Nanobody design against an archaeal restriction endonuclease

The target is a restriction endonuclease from Archaea, possibly a single domain of it: MSTPIGEVSLTKLSKNFLVHFLKKSHAKFKLIKNAKRISQDGETHKLDFLIIDKHTNEEVGVLLKDWNRSISITVVNSFINEIKELGLSSGILIGGRFSDSARTRAEDSAKVNLITRGRMVTWLVQHGIDVEP

The starting nanobody, numbered sequentially like the target, is: QVQLQESGGGLVQPGGSLRLSCAASGSDAKTSSVGWYRQAPGKQREPVAISHPFGITFYAEPVKGRFTISRDNAQNKVYLQMNSLKPEDTAVYYCWLYGLFTNGDSWGQGTQVTVSS

The predicted pose of the binder on its target:
């Protein structure tokens, strides 16, 4: 056993979850790891993943925050702005846990989807999918 | 427990239009993939159009450019606008939901769409 469940990297866990969830939902997509995009103002932005809808070419940005602390509303606001500046359709922010204000802000925006490490593990287990393939 | 109720099916001439509606209750449609499957006589149920929570949309090849899925998250409703209908679109259309917090798929009872001259 190379890695205990509590030590599975957020990157590997998130890729595993996204691929299986989208497949179960019959999505046709392309997943690009470590995508770099340049906004209109010339600034380089890094996305941990970029999901591209094969039918519409719409793009969803994914950011991972592998932090031991709660992810704040400031992070959500920054990601909302980044989605706008890059012309992305929406975004997914993945982390350990989120403050109540961050959750409310993401819900109000309709642009950012928050997902926790725990939710991804629970979903994979519930669907009989190995957390660490 | 998620409850799904379809409406808007019926009989229409080729080239006509219909708009299907699905009301979802007991689930947050914003965090769910929602959409439409159909089953023609003697065939397996197949996906038609699906709206995913991450802004990803699926359309089956035979319906691309003719069907449009949309959702109203405030009212927990999903719509399928079907234009330029053909006899081969004749089927029972089922609303479908699959989400982060569901244990498996949820299905409506179906609504008949018949395209005939």
């Amino acid at each position: 056993m190379s890695t205990p469940i509590g030590e599975v990297s957020l990157t590997k866990l998130s890729k595993n979850f996204l691929v299986h969830f989208l497949k179960k939902s019959h999505a046709k997509f392309k997943l690009i790891k470590n995508a770099k995009r340049i906004s209109q103002d010339g600034e380089t932005h890094k996305l941990d993943f970029l999901i591209i809808d094969k039918h519409t070419n719409e793009e969803v940005g994914v950011l991972l925050k592998d932090w031991n602390r709660s992810i704040s509303i400031t992070v959500v606001n920054s990601f909302i702005n980044e989605i706008k500046e890059l012309g992305l359709s929406s975004g997914i922010l993945i982390g350990g846990r989120f403050s109540d204000s961050a959750r409310t802000r993401a819900e109000d925006s309709a642009k950012v989807n928050l997902i926790t490490r725990g939710r991804m593990v629970t979903w994979l287990v519930q669907h009989g999918i190995d957390v660490e393939p | 427990q998620v409850q799904l109720q379809e409406s808007g099916g019926g009989l229409v001439q080729p080239g006509g239009s219909l708009r299907l509606s699905c009301a979802a209750s007991g689930s947050d449609a914003k965090t769910s993939s929602v959409g439409w499957y159909r089953q023609a006589p003697g065939k397996q149920r197949e996906p038609v159009a699906i709206s995913h929570p991450f802004g990803i949309t699926f359309y089956a090849e035979p319906v691309k450019g003719r069907f449009t899925i949309s959702r109203d998250n405030a009212q927990n409703k999903v719509y399928l606008q079907m234009n330029s209908l053909k006899p081969e679109d004749t089927a029972v259309y089922y609303c479908w939901l699959y989400g982060l917090f569901t244990n498996g798929d949820s299905w409506g009872q179906g609504t008949q769409v018949t395209v005939s001259s």

No experimental data stand behind the structures or outcomes here; all are predictions.

1. What does Gly99→Asp do in the nanobody's CDR3? Predicted affinity falls. The mutation trades a flexible residue for a charged one, but neither version can be placed reliably on the target, so there are no contacts to explain the loss. The starting design remains the baseline, the best design so far.

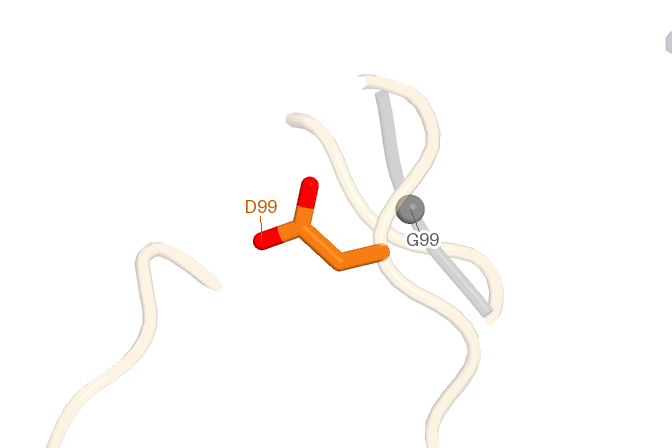
Gly99→Asp, with no target residue near enough to draw; close-ups show the old side chain in gray, the new one in orange and target residues in blue. Throughout, dashed lines are the polar contacts of just the one model drawn; the description keeps to bonds found in a majority of the models.

2. What about His52→Ile in CDR2? It brings a large predicted gain and becomes the baseline. The nanobody now settles into a credible position, with Ile52 against target Ser25 and Ala27, where a helix gives way to a loop. These small residues probably suit a compact hydrophobic neighbor better than a polar ring.

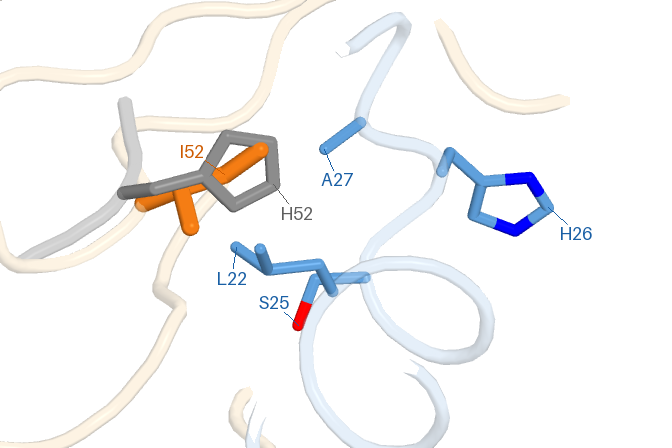
His52→Ile beside target Leu22, Ser25, His26 and Ala27.

3. How does Ser33→Tyr in CDR1 fare? It is predicted to be strongly deleterious. In the baseline, Ser33 hydrogen-bonds to target Ser25; with tyrosine, the model no longer finds a dependable arrangement. A short hydroxyl side chain apparently fits where a long aromatic one lacks room, and Ser33 stays.

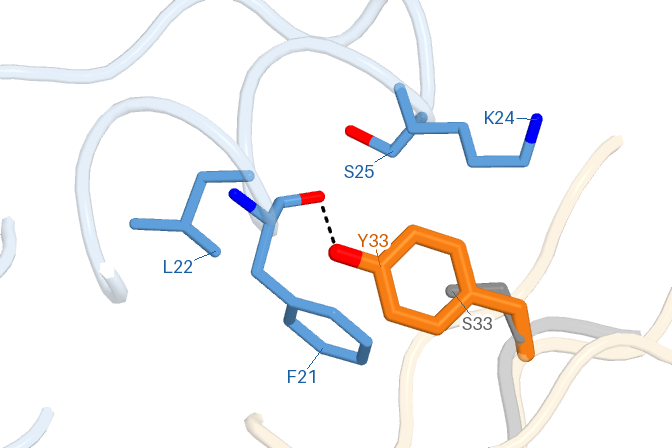
Ser33→Tyr with target Phe21, Leu22, Lys24 and Ser25.

4. What follows from Phe54→Tyr + Ile56→Val in CDR2? Predicted affinity falls sharply, and the pair is dropped. The baseline's Phe54 nestles among target Phe21, Val60, Ile92, Asn113 and Ile115, with a backbone hydrogen bond to Ser90, while Ile56 only grazes its surroundings. The variant has no reliable binding mode. Burying a hydroxyl in that largely hydrophobic pocket could be costly, but shortening residue 56 may also contribute.

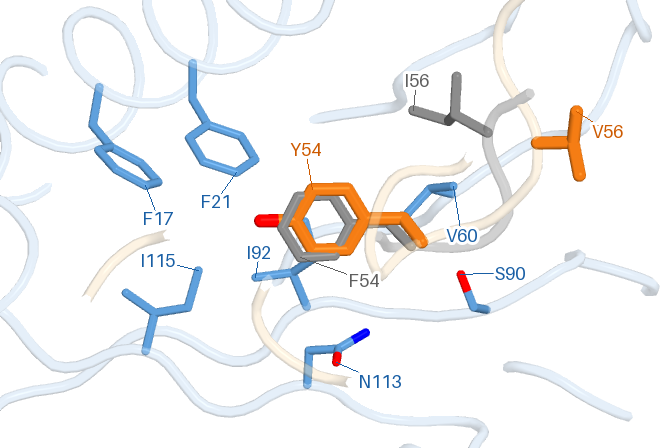
Phe54→Tyr + Ile56→Val with target Phe17, Phe21, Val60, Ser90, Ile92, Asn113 and Ile115.

5. And Thr57→Ser + Tyr98→Glu, spanning CDR2 and CDR3? The result is a large predicted loss, leaving the baseline unchanged. Thr57 makes a backbone hydrogen bond to target Asp53. Tyr98 lies against target Phe21, Lys24, Trp123 and His127, and hydrogen-bonds to the histidine. After the mutations, the docking becomes uncertain. A negative charge may sit poorly among those rings, though its effect cannot be separated from that of Ser57.

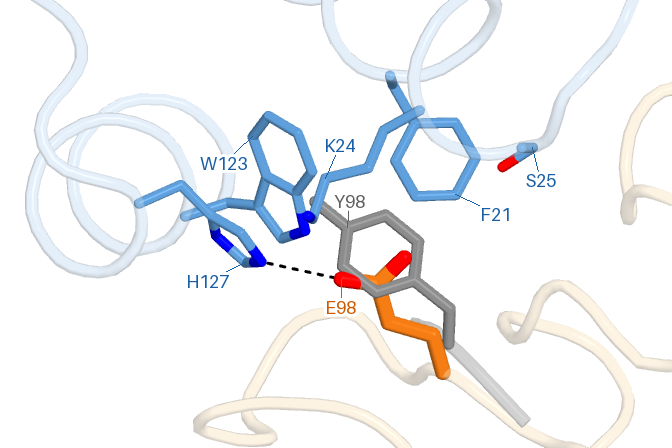
Tyr98→Glu with target Phe21, Lys24, Ser25, Trp123 and His127.

6. What happens with Ser33→Gln? This is predicted to destabilize the complex, so serine is kept. In place of serine's hydrogen bond, Gln33 bonds to the backbone of target Phe21 and Ser25 and packs against them. The nanobody's Leu100 also reaches Phe21, but its Ile50 shifts from target His26 to Ser25 and its Ile52 loses Ala27. As with tyrosine, extra bulk seems to disturb the fit, here despite added contacts.

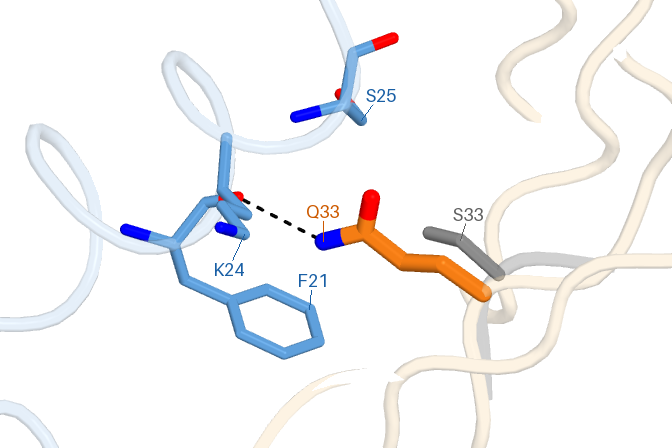
Ser33→Gln near target Phe21, Lys24 and Ser25.

7. Does Ile52→Leu, a swap between isomers, make a difference? Yes: predicted affinity falls, and Ile52 remains. Leu52 keeps the contact with target Ser25 but not Ala27, while the nanobody's Leu100 picks up target Phe21. Since size and hydrophobicity hardly change, the difference may lie in shape, as isoleucine branches closer to the backbone.

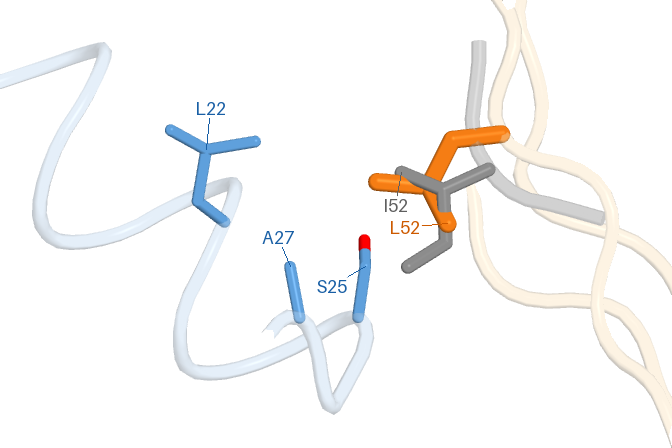
Ile52→Leu with target Leu22, Ser25 and Ala27.

8. How does the complex respond to Phe101→Trp in CDR3? The mutation is predicted to be neutral and is not carried forward. Either ring rests against Arg119 on a target helix. Aromatic faces pair well with arginine, and phenylalanine apparently already supplies what this contact needs.

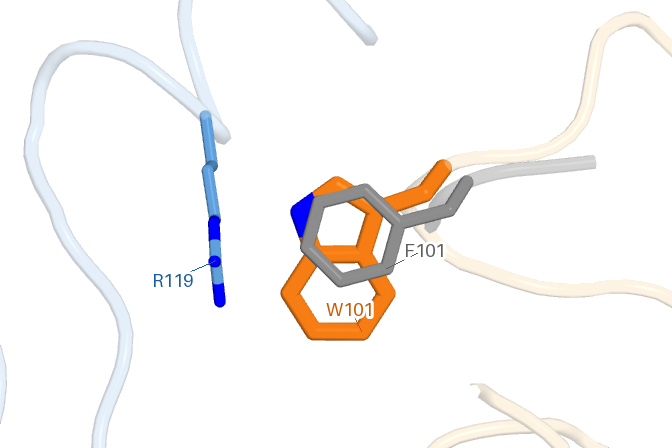
Phe101→Trp next to target Arg119.

9. What comes of Tyr98→Asn? Predicted affinity rises sharply, making this the new baseline. Asn98 gives up tyrosine's packing against target Phe21, Trp123 and His127, but still touches Lys24, keeps a hydrogen bond to His127 and adds one to Trp123. Elsewhere, the nanobody's Leu100 moves from target Trp123 to Ile115, and its Lys30 bonds to the backbone of target Glu107. A short, neutral amide seems well matched to the ring nitrogens of tryptophan and histidine.

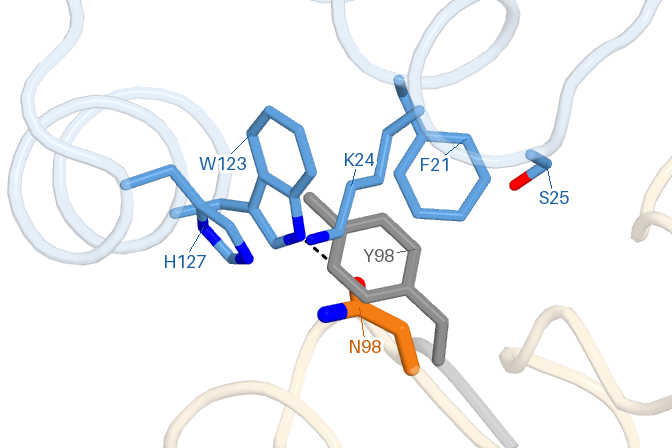
Tyr98→Asn among target Phe21, Lys24, Ser25, Trp123 and His127.

10. With Asn98 in place, what does Ile52→Leu do? It is again predicted to be deleterious and is set aside. This time Leu52 retains target Ser25 and Ala27 and adds Leu22, while the nanobody's Lys30 packs against target Glu107. The contacts do not explain the loss, and the repeat suggests that losing Ala27 was not the whole story earlier.

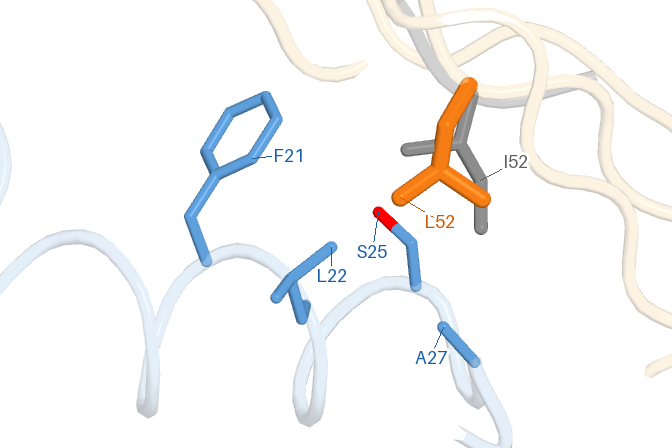
Ile52→Leu with target Phe21, Leu22, Ser25 and Ala27.

11. What is the effect of Asp105→Gln in CDR3? A large predicted loss follows, so Asp105 stays. Aspartate forms a salt bridge with target Lys24, whereas neutral glutamine merely leans against it. The hydrogen bond from the nanobody's Asn98 to target Trp123 also disappears. The charge pair may therefore both attract the target and help position the loop.

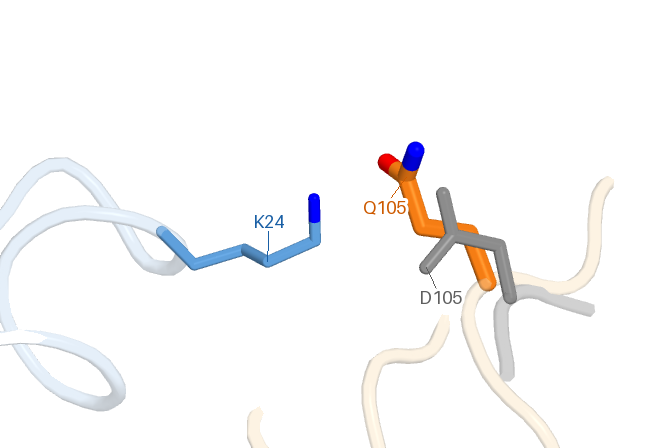
Asp105→Gln beside target Lys24.

12. Where does Asn98→Ala lead? Predicted affinity falls steeply, and asparagine is retained. Alanine cannot make the side-chain hydrogen bonds to target Trp123 and His127, and it only brushes Lys24. This suggests that asparagine's advantage over tyrosine comes from its polar group and not simply from being smaller.

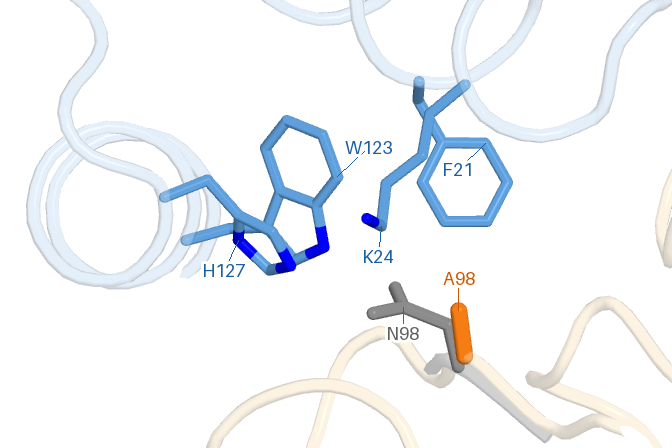
Asn98→Ala with target Phe21, Lys24, Trp123 and His127.

13. How about Ile50→Leu in CDR2? It is predicted to destabilize the complex considerably and is not kept. Both side chains lie against target Ser25 and His26, and the nanobody's Trp96 even gains a contact with Ser25. Nothing in these contacts accounts for so large a loss; a preference for branching near the backbone is only a guess.

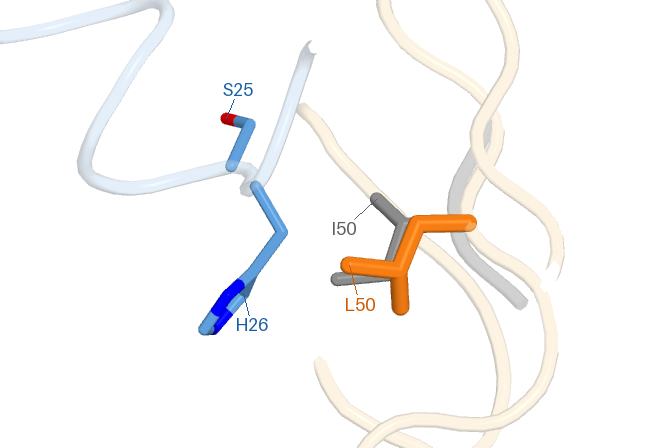
Ile50→Leu beside target Ser25 and His26.

14. What does Asn98→Ile + Gly104→Leu do to CDR3? The pair gives a predicted loss, and the baseline stands. Ile98 packs against target Lys24 and Trp123 without asparagine's hydrogen bonds, although the nanobody's Gly99 now bonds to Trp123 through its backbone. Leu104 skims target His127, much as glycine skimmed Gln126 and His127. The salt bridge from the nanobody's Asp105 to Lys24 also breaks. Lost polar contacts plausibly matter, but neither mutation can be singled out.

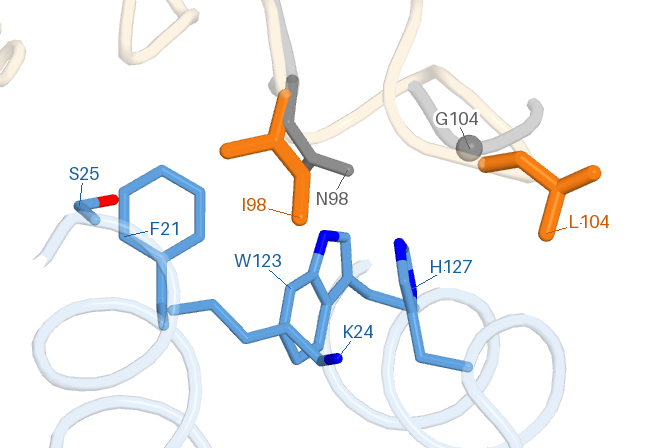
Asn98→Ile + Gly104→Leu with target Phe21, Lys24, Ser25, Trp123 and His127.

15. What results from Ile52→Phe + Gly104→Ser? Together they are predicted to be strongly deleterious, and neither is adopted. The baseline has Ile52 against target Ser25 and Ala27 and Gly104 at the edge of the interface, but the variant cannot be docked with confidence. A ring may crowd position 52, or the loop may need glycine's flexibility at 104.

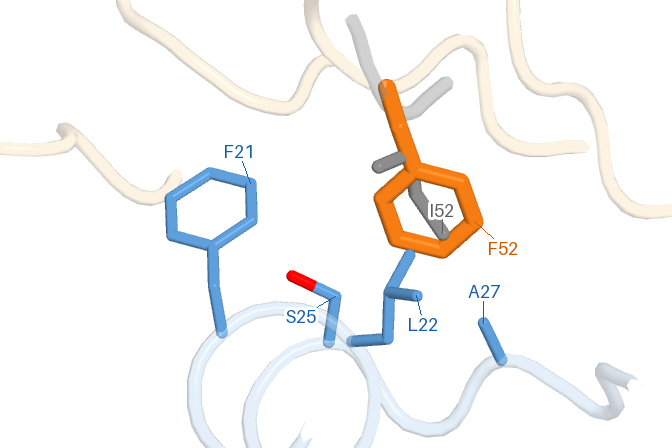
Ile52→Phe near target Phe21, Leu22, Ser25 and Ala27.

16. What if Ile52→His restores the original residue? Predicted affinity drops sharply, so isoleucine stays. Its packing against target Ser25 and Ala27 gives way to an uncertain placement of the whole nanobody, as at the start. Even with Asn98 present, the modelled interface appears to depend on an aliphatic side chain here.

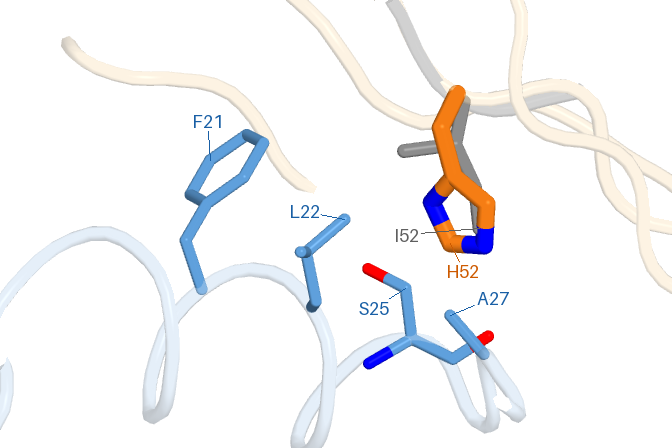
Ile52→His with target Phe21, Leu22, Ser25 and Ala27.

17. How does Pro53→Leu + Ile56→Leu in CDR2 turn out? It is predicted to be beneficial, and both mutations join the baseline. Leu53 touches target Phe21, as proline did. Where Ile56 met target Asp53 and Val60, Leu56 meets Leu22, Ile51 and Asp53. The nanobody's Gly99 gains a backbone hydrogen bond to target Trp123, while its Lys30 loses the bond to Glu107. Better hydrophobic packing or a backbone freed from proline could be responsible; the two mutations are not tested apart.

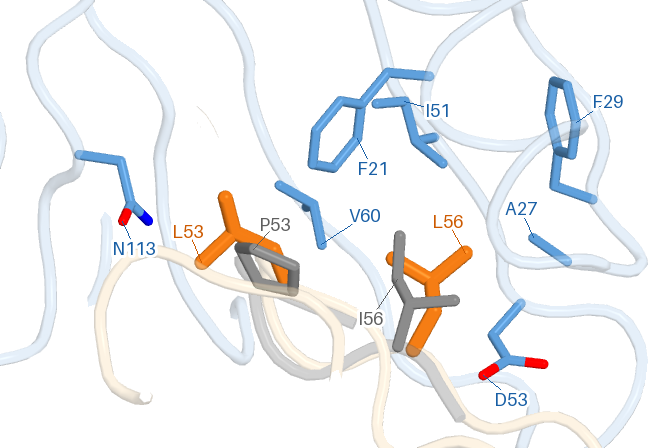
Pro53→Leu + Ile56→Leu with target Phe21, Ala27, Phe29, Ile51, Asp53, Val60 and Asn113.

18. What does Ile50→Val change? Predicted affinity holds about level, and the baseline keeps Ile50. Isoleucine rests on target His26, while the shorter valine makes only light contact with Ser25 and His26. Taken with the leucine result, this suggests that branching near the backbone matters more here than reach.

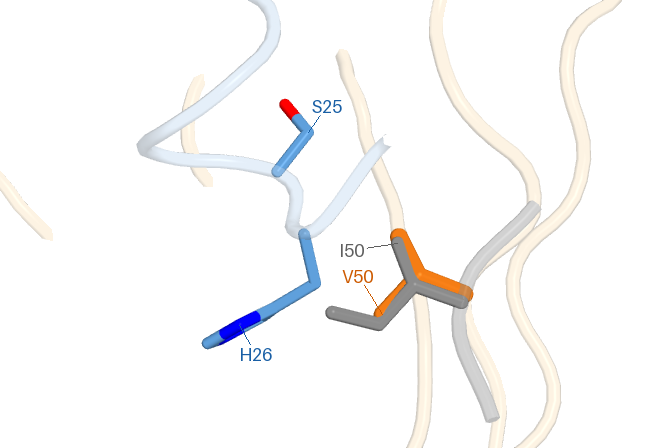
Ile50→Val beside target Ser25 and His26.

The best design overall is variant 17, carrying His52→Ile + Pro53→Leu + Ile56→Leu + Tyr98→Asn. It shows a large predicted gain over the start and has a confidently modelled interface.

Its sequence is: QVQLQESGGGLVQPGGSLRLSCAASGSDAKTSSVGWYRQAPGKQREPVAISILFGLTFYAEPVKGRFTISRDNAQNKVYLQMNSLKPEDTAVYYCWLNGLFTNGDSWGQGTQVTVSS

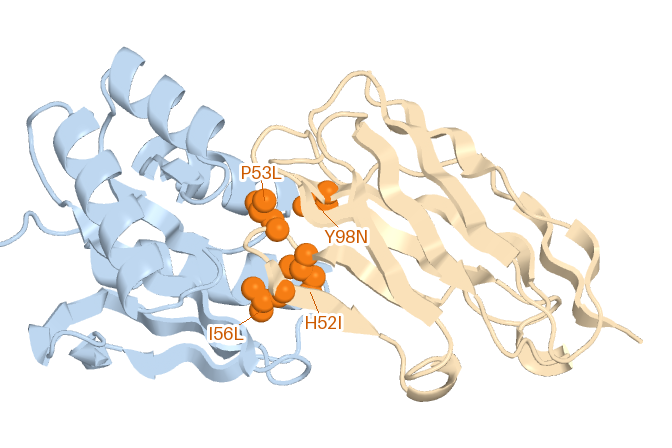
The whole final complex, with the target in pale blue, the nanobody in pale orange and side chains that differ from the start as orange spheres.

What, then, does this target want from a binder? The predictions favor a hydrophobic CDR2, with Phe54 in the pocket between target Phe21 and the strands bearing Val60, Ile92 and Ile115, and with Leu53 and Leu56 alongside as a pair. Around target Ser25, His26 and Ala27, they favor close-fitting side chains: serine at binder position 33, isoleucine or valine at 50, and isoleucine at 52. The binder's Tyr37, Pro47 and Phe58 also meet target His26, though their importance is untested.

In CDR3, the predictions favor a short neutral amide at 98 to hydrogen-bond with target Trp123 and His127, and a negative charge at 105 to pair with target Lys24. The binder's Leu100 covers target Phe17, Phe21 and Ile115, and either phenylalanine or tryptophan at 101 serves against target Arg119.

The predictions argue against bulk at binder position 33, leucine at 50 or 52, histidine at 52, alanine at 98 and removing the charge at 105. Tyrosine at 54, phenylalanine at 52 and glutamate or isoleucine at 98 are suspect too, but each appears only alongside another mutation. Throughout, shape and well-placed polar groups appear to count for more than added contact.